A proline with a methionine just before it and another close behind marked out the binding site, a methionine-rich patch of loops and neighbouring strands. The target was a YtkA-like domain-containing protein from Campylobacterales, possibly a single domain of it, and the binder was a helical minibinder of 64 residues.

Target sequence: MKTLAKLLFVALLGAGTLHAAAFEKVANSNATHVTLTAEKPLTTGSNTIMLVIGDEKLSDAQVSIKVFMPAMPGMAHMEEMSEAKNLGGGKYETEVNFSMPGTWQMQILITPKEGKAIRVKTSFNI

Starting binder: SLQAEREFRKLFRDFVRTQRRLLREYRRNPGDDEKREYIRQQMTNAGYYFEYMSRKIYAKYYLQ

Folding the sequences together gives this model.
Amino acid sequence: MKTLAKLLFVALLGAGTLHAAAFEKVANSNATHVTLTAEKPLTTGSNTIMLVIGDEKLSDAQVSIKVFMPAMPGMAHMEEMSEAKNLGGGKYETEVNFSMPGTWQMQILITPKEGKAIRVKTSFNI
Amino acid sequence: SLQAEREFRKLFRDFVRTQRRLLREYRRNPGDDEKREYIRQQMTNAGYYFEYMSRKIYAKYYLQ
């Protein structure tokens, strides 16, 4: 009986967790970690993305987002840019538009009030 | 439309050239899993770009 209860408990926790964070990815650059989340799976069109930056020195920064596809001969440069709203406490929110499906690159430019800007890179399949 | 057909033919030719080039690069890198995966991503993106631009050409000349 205890084994069945444990299995049911894990299944309930797993289902709830998946629903609460439909998309989650950690992007790293050296000691800087950015957690990206969204309430819905990422898709073409506009997506609301939350960014959490754990470094206290970056808790009050300007955060810019660029998404693009690498250039190739015969293909126009596909690029979208957005600024993230500072929610305080190292949390940021942005709207990102993906104009077509495929693998997109993302650059997150974090500019603190003092110190050097930090660039964090990651990629997504849309 | 003659103009739409010209734009589509160019798009198709560029797509075919890109895919042939990428396939050649893929075949030249046996055992390099990271590079082969990147090339596969580029080939997939080229396909999506072709579909996206095909729709844009159609909309430009046939939808107002």

All structures were computed, and every effect on binding was a judgement from how a prediction rated the interface, with nothing measured.

At the start, binder Thr18 on helix 1 hydrogen-bonded to the backbone of that proline, target Pro73. Helix 2 laid Gln42, Asn45, Tyr48, Tyr49 and Tyr52 across the target's Met69 to Met78 and Ser99 to Thr103 stretches. A script chose the replacements, and each trial was compared with the incumbent, the best design up to then. Replaced residues always belonged to the binder.

## Trial 1: positions 41 and 49

Gln41Glu and Tyr49Gly both altered helix 2. Gln41 had grazed target Thr103, while Tyr49 had rested against target Met75, Ala76, Met78 and Met100 and hydrogen-bonded to the Ala76 backbone. Computed binding went down, and the binder could not be placed reliably. Glycine probably left the methionines uncovered and loosened the helix, though the two replacements were not separated.

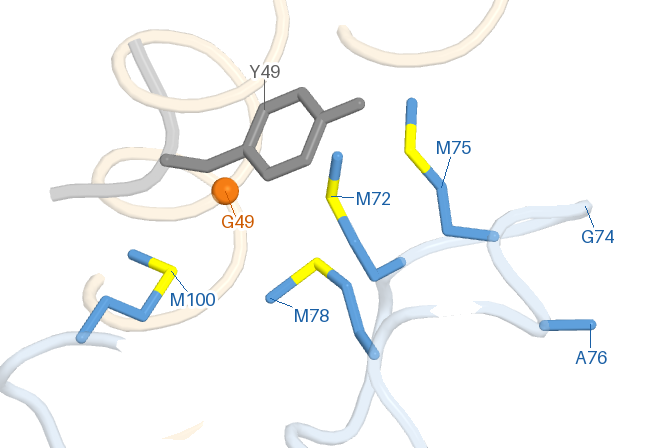
Tyr49Gly near target Met75, Ala76, Met78 and Met100, with the old side chain gray, the new one orange and the target's residues blue. In every panel, a dashed line is a polar contact in that particular model; the text follows the consensus of the predictions, so the two can differ.

## Trial 2: positions 14, 41 and 49

Asp14Gly changed a helix 1 residue with no lasting hold on the target. With it came Gln41Thr at the edge of target Thr103 and Tyr49Ser among the methionines. Predicted affinity fell, again without a trustworthy pose. Serine kept a hydroxyl but presumably lacked the reach and nonpolar surface of tyrosine.

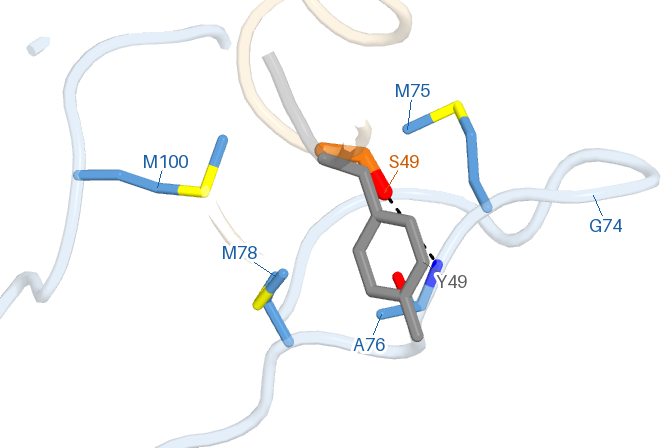
Tyr49Ser beside target Met75, Ala76, Met78 and Met100.

## Trial 3: positions 18 and 28

On helix 1, Thr18Ser trimmed the residue bonded to the target's Pro73 backbone, and Arg28Glu reversed a charge outside the interface. The result was a predicted gain, and both replacements entered the incumbent.

Ser18 kept the hydrogen bond. Binder Asn45 reached target Met75, and binder Tyr49 met Gly74 while losing its bond to Ala76. Dropping a methyl may have eased the fit against the loop, but the charge change could also have contributed.

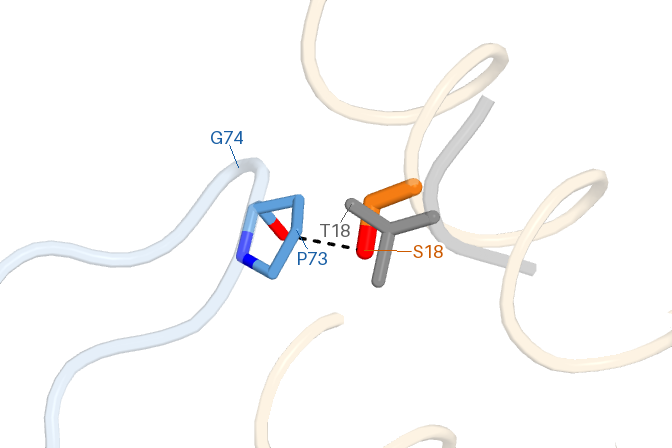
Thr18Ser next to target Pro73 and Gly74.

## Trial 4: positions 46, 49 and 52

This trial combined Ala46Leu, Tyr49Arg and Tyr52Phe. Ala46 had brushed target Met72 and Met75, Tyr49 had covered Gly74, Met75, Ala76, Met78 and Met100, and Tyr52 had lain against Ser99 and Met100. Computed binding dropped sharply, leaving no dependable model of the complex. A charged arginine among methionines was a plausible cause, though either companion might have added to the damage.

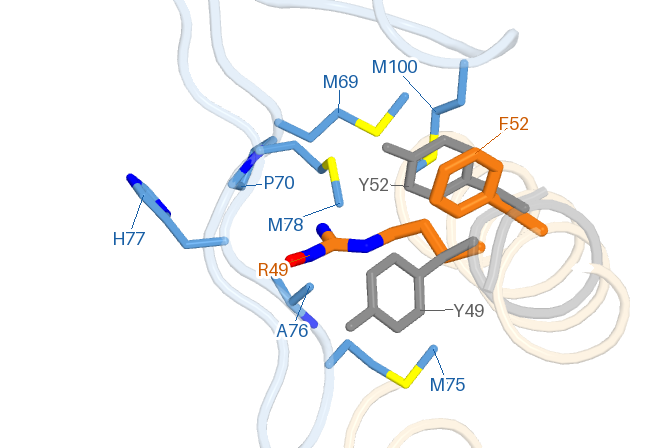
Tyr49Arg and Tyr52Phe near target Met75, Ala76, Met78 and Met100.

## Trial 5: positions 46, 48 and 52

Ala46Arg, Tyr48Val and Tyr52Trp replaced the alanine skimming target Met72 and Met75, the ring over Pro101 and Gly102, and the ring beside Ser99 and Met100. A predicted loss followed, and the binder's placement became uncertain. Valine offered little flat surface for the proline-glycine turn, and the two larger residues may have crowded the interface.

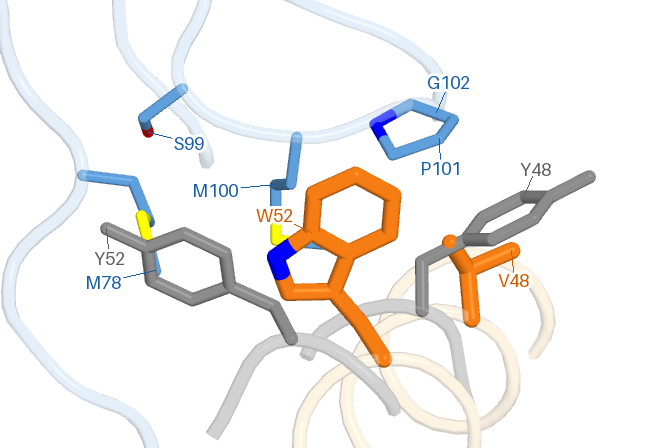
Tyr52Trp and Tyr48Val by target Ser99, Met100, Pro101 and Gly102.

## Trial 6: positions 17, 21 and 46

Arg17Glu and Arg21Tyr lay on helix 1, and Ala46Val on helix 2. Arg17 had not engaged the target, Arg21 had touched Pro73, and Ala46 had only just reached Met72 and Met75. Predicted affinity rose greatly, and all three were carried forward.

Glu17 now met Pro73, Tyr21 spanned Met72 and Pro73, and Val46 pressed against Met72. Binder Asp14 reached target Gly74 and Ser18 bonded to the Met75 backbone, although Asn45 and Tyr49 gave up some loop contact. Aromatic rings pair well with proline and methionine, so closer enclosure of this loop was a likely reason for the joint gain.

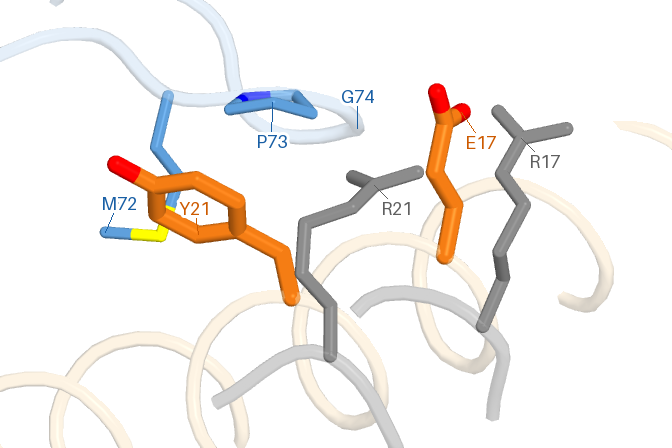
Arg21Tyr and Arg17Glu around target Met72, Pro73 and Gly74.

## Trial 7: positions 17 and 21

Glu17Arg and Tyr21Lys changed the glutamate touching target Pro73 and the tyrosine over Met72 and Pro73. Computed binding went down steeply. Arg17 left the target and Lys21 held only Pro73. Binder Asp14 and Leu22 lost their loop contacts and Ser18 its bond to Met75, which new contacts with target Pro70 and Ala71 did not offset. Since Val46 remained, the earlier gain seemed to depend on at least one of the helix 1 replacements.

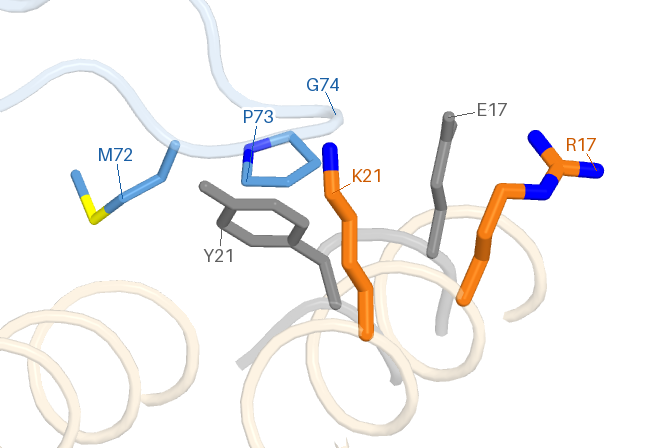
Tyr21Lys and Glu17Arg beside target Met72, Pro73 and Gly74.

## Trial 8: positions 33, 41 and 61

Asp33Glu, Gln41Glu and Tyr61His were all on helix 2, where only Gln41 of the three had touched the target, at Thr103. Predicted affinity held about level, and the incumbent stayed. Glu41 met Thr103 more lightly and the others remained clear of the target, suggesting that these peripheral positions tolerated such changes.

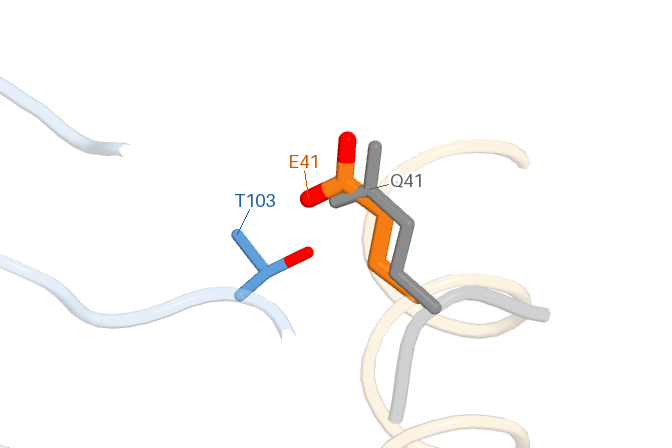
Gln41Glu next to target Thr103.

## Trial 9: positions 14 and 48

Asp14His replaced the residue against target Gly74, and Tyr48Met the ring over Pro101 and Gly102. The pair brought a large predicted loss. Met48 kept the same partners, and His14 bonded to the Pro73 backbone and touched Met75, but the pose shifted. Binder Glu17 lost Pro73, Tyr21 lost Met72, and Ser18 lost its bond to Met75. The new contacts apparently came at the cost of a better arrangement.

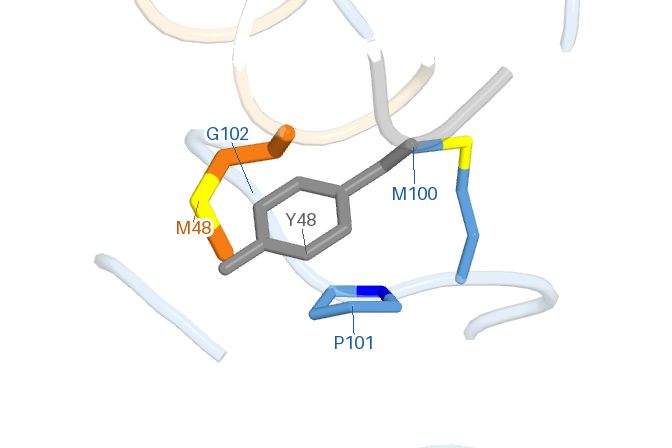
Tyr48Met by target Met100, Pro101 and Gly102.

## Trial 10: positions 41 and 43

Gln41Glu, against target Thr103, was paired with Met43Phe, at a helix 2 position outside the interface. Computed binding went up, and the incumbent took both.

Glu41 still touched Thr103, and Phe43 stayed off the target. Binder Tyr49 regained its bond to the Ala76 backbone as Ser18 lost the one to Met75. Gln41Glu had been part of a neutral set in trial 8, so Phe43 may have helped by adjusting how the helices sat together, though it was not tested alone.

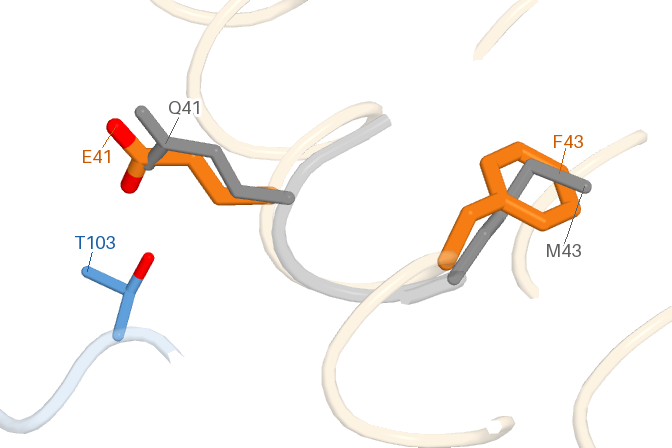
Gln41Glu and Met43Phe, with target Thr103.

## Trial 11: positions 15 and 61

Phe15His on helix 1 and Tyr61His on helix 2 exchanged aromatic residues that had made no consistent contact with the target. Computed binding was essentially unchanged, and neither was kept. The histidines also stayed out of the interface, which probably explained the indifference.

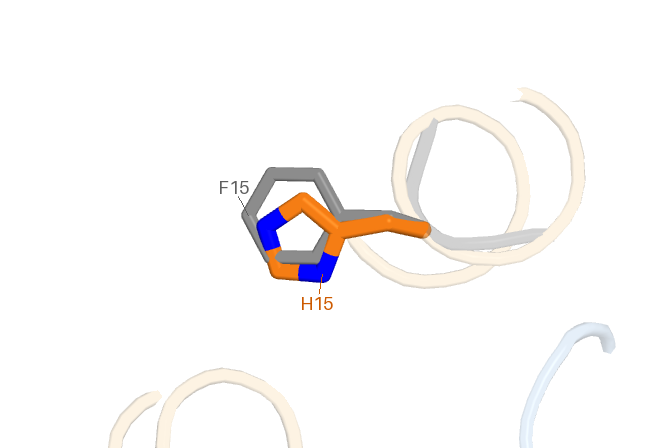
Phe15His, with no target residue near enough to be drawn.

## Trial 12: positions 45, 48 and 49

Asn45Gly, Tyr48Phe and Tyr49Leu altered the middle of helix 2. Asn45 had touched target Met69 and Thr103 and bonded to the Thr103 backbone, Tyr48 had covered Pro101 and Gly102, and Tyr49 had bonded to Ala76 amid Met75, Met78 and Met100. Predicted affinity fell a long way, and no credible pose emerged. Neither the glycine nor the leucine side chain could supply the old hydrogen bonds, a likely part of the loss.

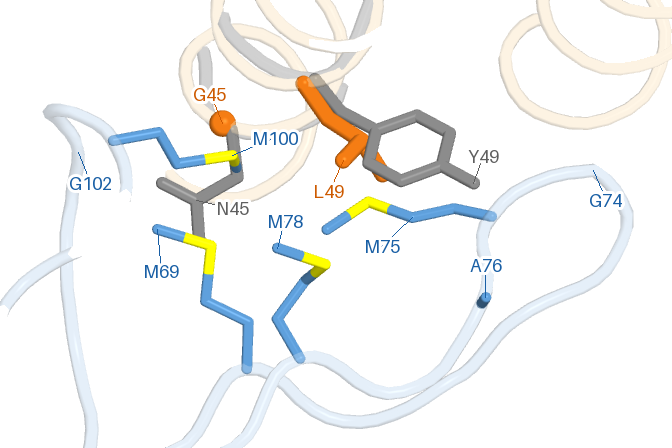
Tyr49Leu and Asn45Gly, laid onto the earlier design's pose, near target Met69, Met75, Ala76, Met78 and Met100.

## Trial 13: positions 17 and 49

Glu17Gln removed a charge beside target Pro73 and Gly74, and Tyr49Asn shortened the residue that bonded to Ala76 among the methionines. The predicted loss was large. Gln17 kept its partners, whereas Asn49 retained Met75 and Met100 but lost Met78 and the Ala76 bond. Binder Glu41 left Thr103, and new bonds from Ser18 to the Gly74 and Met75 backbone did not compensate. The short, polar asparagine was the likelier cause.

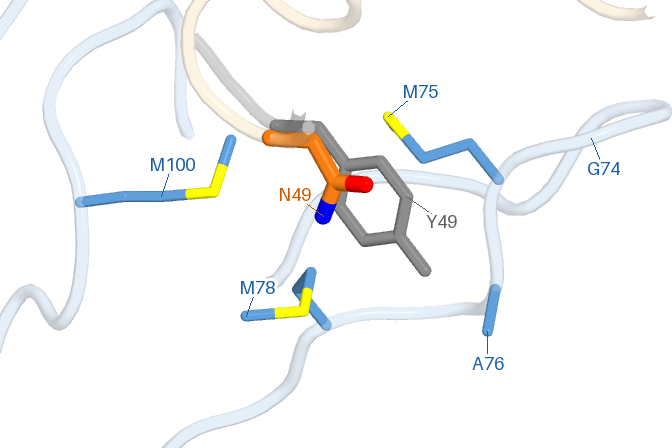
Tyr49Asn beside target Met75, Ala76, Met78 and Met100.

## Trial 14: positions 18, 38 and 43

Ser18Thr and Phe43Met restored two starting residues, and Tyr38Phe accompanied them. Ser18 had bonded to target Pro73, Tyr38 had grazed Pro70, and Phe43 had been clear of the target. Computed binding declined markedly. Thr18 kept the bond and Phe38 settled against Pro70, but binder Glu17 lost Pro73 and Gly74, and Tyr21 lost Met72. Threonine's extra methyl or the change at 43 may have displaced helix 1 from the loop.

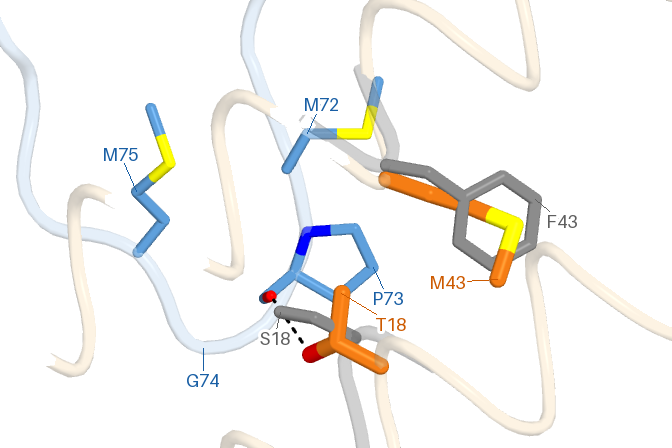
Ser18Thr and Phe43Met, with target Met72, Pro73, Gly74 and Met75.

## Trial 15: positions 46 and 49

Val46Arg replaced the valine against target Met72, and Tyr49Ile the tyrosine lying among Met75, Met78 and Met100 and bonded to Ala76. Predicted affinity plunged, and the binder had no well-defined position. Arginine probably suited the nonpolar spot poorly, while isoleucine offered neither a ring nor a hydroxyl.

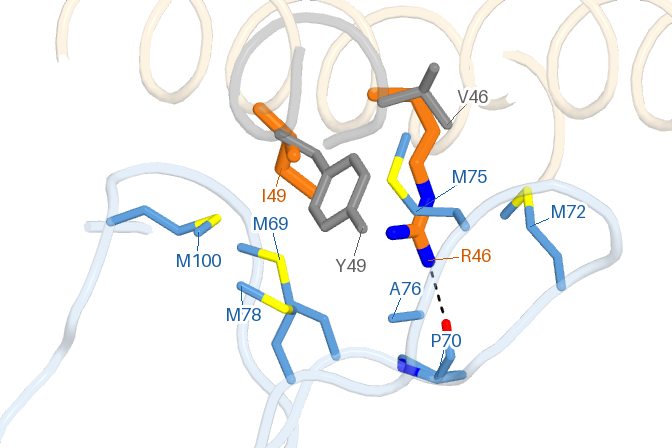
Tyr49Ile and Val46Arg near target Met72, Met75, Ala76, Met78 and Met100.

## Trial 16: positions 18, 22 and 45

Ser18Leu, Leu22Ser and Asn45Gln involved both helices. Ser18 had bonded to the target's Pro73 backbone, Leu22 had leaned on Met72, and Asn45 had touched Met69 and Thr103 and bonded to the latter's backbone. A heavy predicted loss resulted, with the pose unresolved. Leucine lacked the hydroxyl, serine offered Met72 little nonpolar surface, and glutamine may have overshot its partner, so any of them could have been responsible.

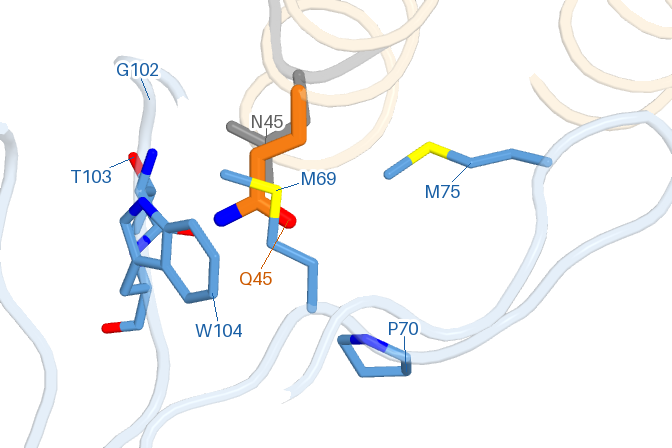
Asn45Gln, laid onto the earlier design's pose, near target Met69, Gly102 and Thr103.

## Trial 17: positions 12, 15 and 50

Phe12Gly and Phe15His on helix 1 and Phe50Lys on helix 2 removed phenylalanines that had not engaged the target. Predicted affinity rose, and this became the incumbent. The new residues stayed off the target too, and the only added contact was between binder Val46 and target Met75. The contacts did little to explain the gain.

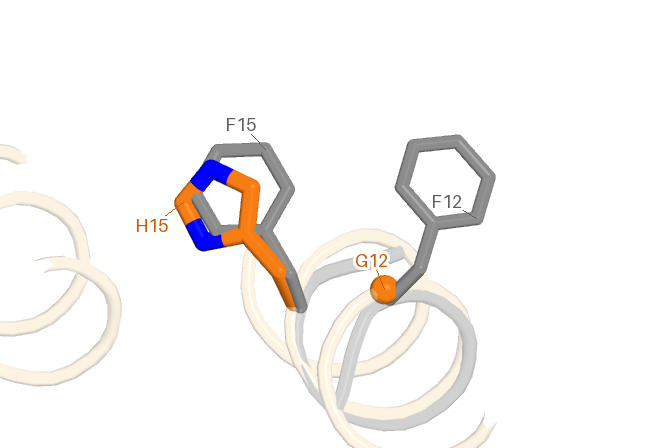
Phe12Gly and Phe15His, with no target residue close enough to be drawn.

## Trial 18: positions 21 and 46

Tyr21Arg and Val46Ala returned two positions to their starting residues. Tyr21 had covered target Met72 and Pro73, and Val46 had touched Met72 and Met75. Computed binding went far down. Arg21 kept only Pro73, Ala46 scarcely reached the methionines, and binder Asp14 and Glu17 lost Gly74 and Pro73 respectively. As in trial 7, poorer cover of Met72 was a likely reason.

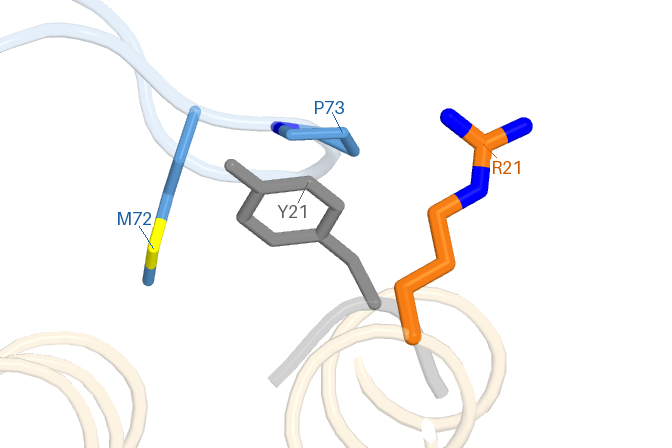
Tyr21Arg next to target Met72 and Pro73.

## Trial 19: positions 41, 42 and 49

Glu41His and Gln42Glu changed the residues against target Thr103 and Met72, and Tyr49Phe removed the hydroxyl from the residue bonded to Ala76 amid the methionines. Predicted affinity fell severely, and the complex could not be modelled with confidence. The missing hydroxyl may have mattered, but a new charge beside Met72 or the histidine could equally have done the harm.

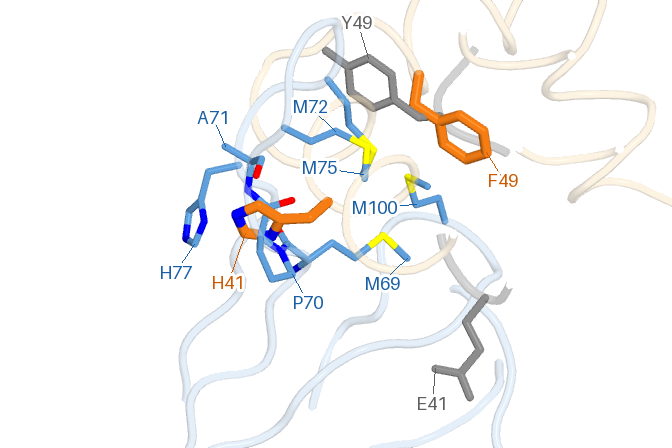
Tyr49Phe and Glu41His, laid onto the earlier design's pose, near target Met69, Met72, Met75 and Met100.

## The resulting design

The best design overall came from trial 17 and carried the replacements of trials 3, 6, 10 and 17. Its computed binding was far above that of the start, and its interface was predicted with confidence.

Final binder: SLQAEREFRKLGRDHVESQRYLLREYRENPGDDEKREYIREQFTNVGYYKEYMSRKIYAKYYLQ

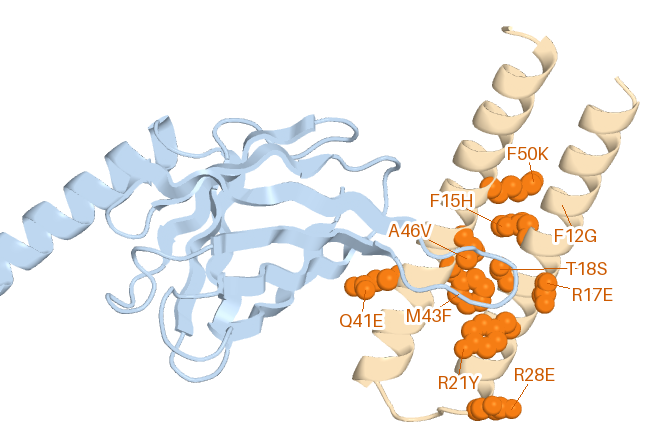
The whole final complex, with the target pale blue, the binder pale orange and the side chains that differ from the start as orange spheres.

## What the target wanted

The predictions favored enclosing the target's Met72 to Met75 loop between both helices. On helix 1, that meant an aromatic Tyr21 over Met72 and Pro73, a nonpolar Leu22 against Met72, and a small Ser18 bonded to the Pro73 backbone, with Asp14 and Glu17 along the loop's edge. On helix 2, Gln42 met Met72 and a compact, nonpolar Val46 lay against Met72 and Met75.

Further along, they favored Asn45 bonded to the target's Thr103 backbone, Tyr48 over Pro101 and Gly102, and Tyr52 against Met78, Ser99 and Met100. Tyr49 supplied a broad ring for Met75, Met78 and Met100 and a hydrogen bond to Ala76. Every variant that replaced it lost computed binding, although each carried other replacements too.

The predictions argued against positive charge at binder positions 21, 46 and 49, extra bulk at 18, and exchanging the interface tyrosines. Position 41 accepted glutamine or glutamate, and 15 and 61 tolerated histidine. Even added hydrogen bonds came with predicted losses when the cover over the methionines was reduced.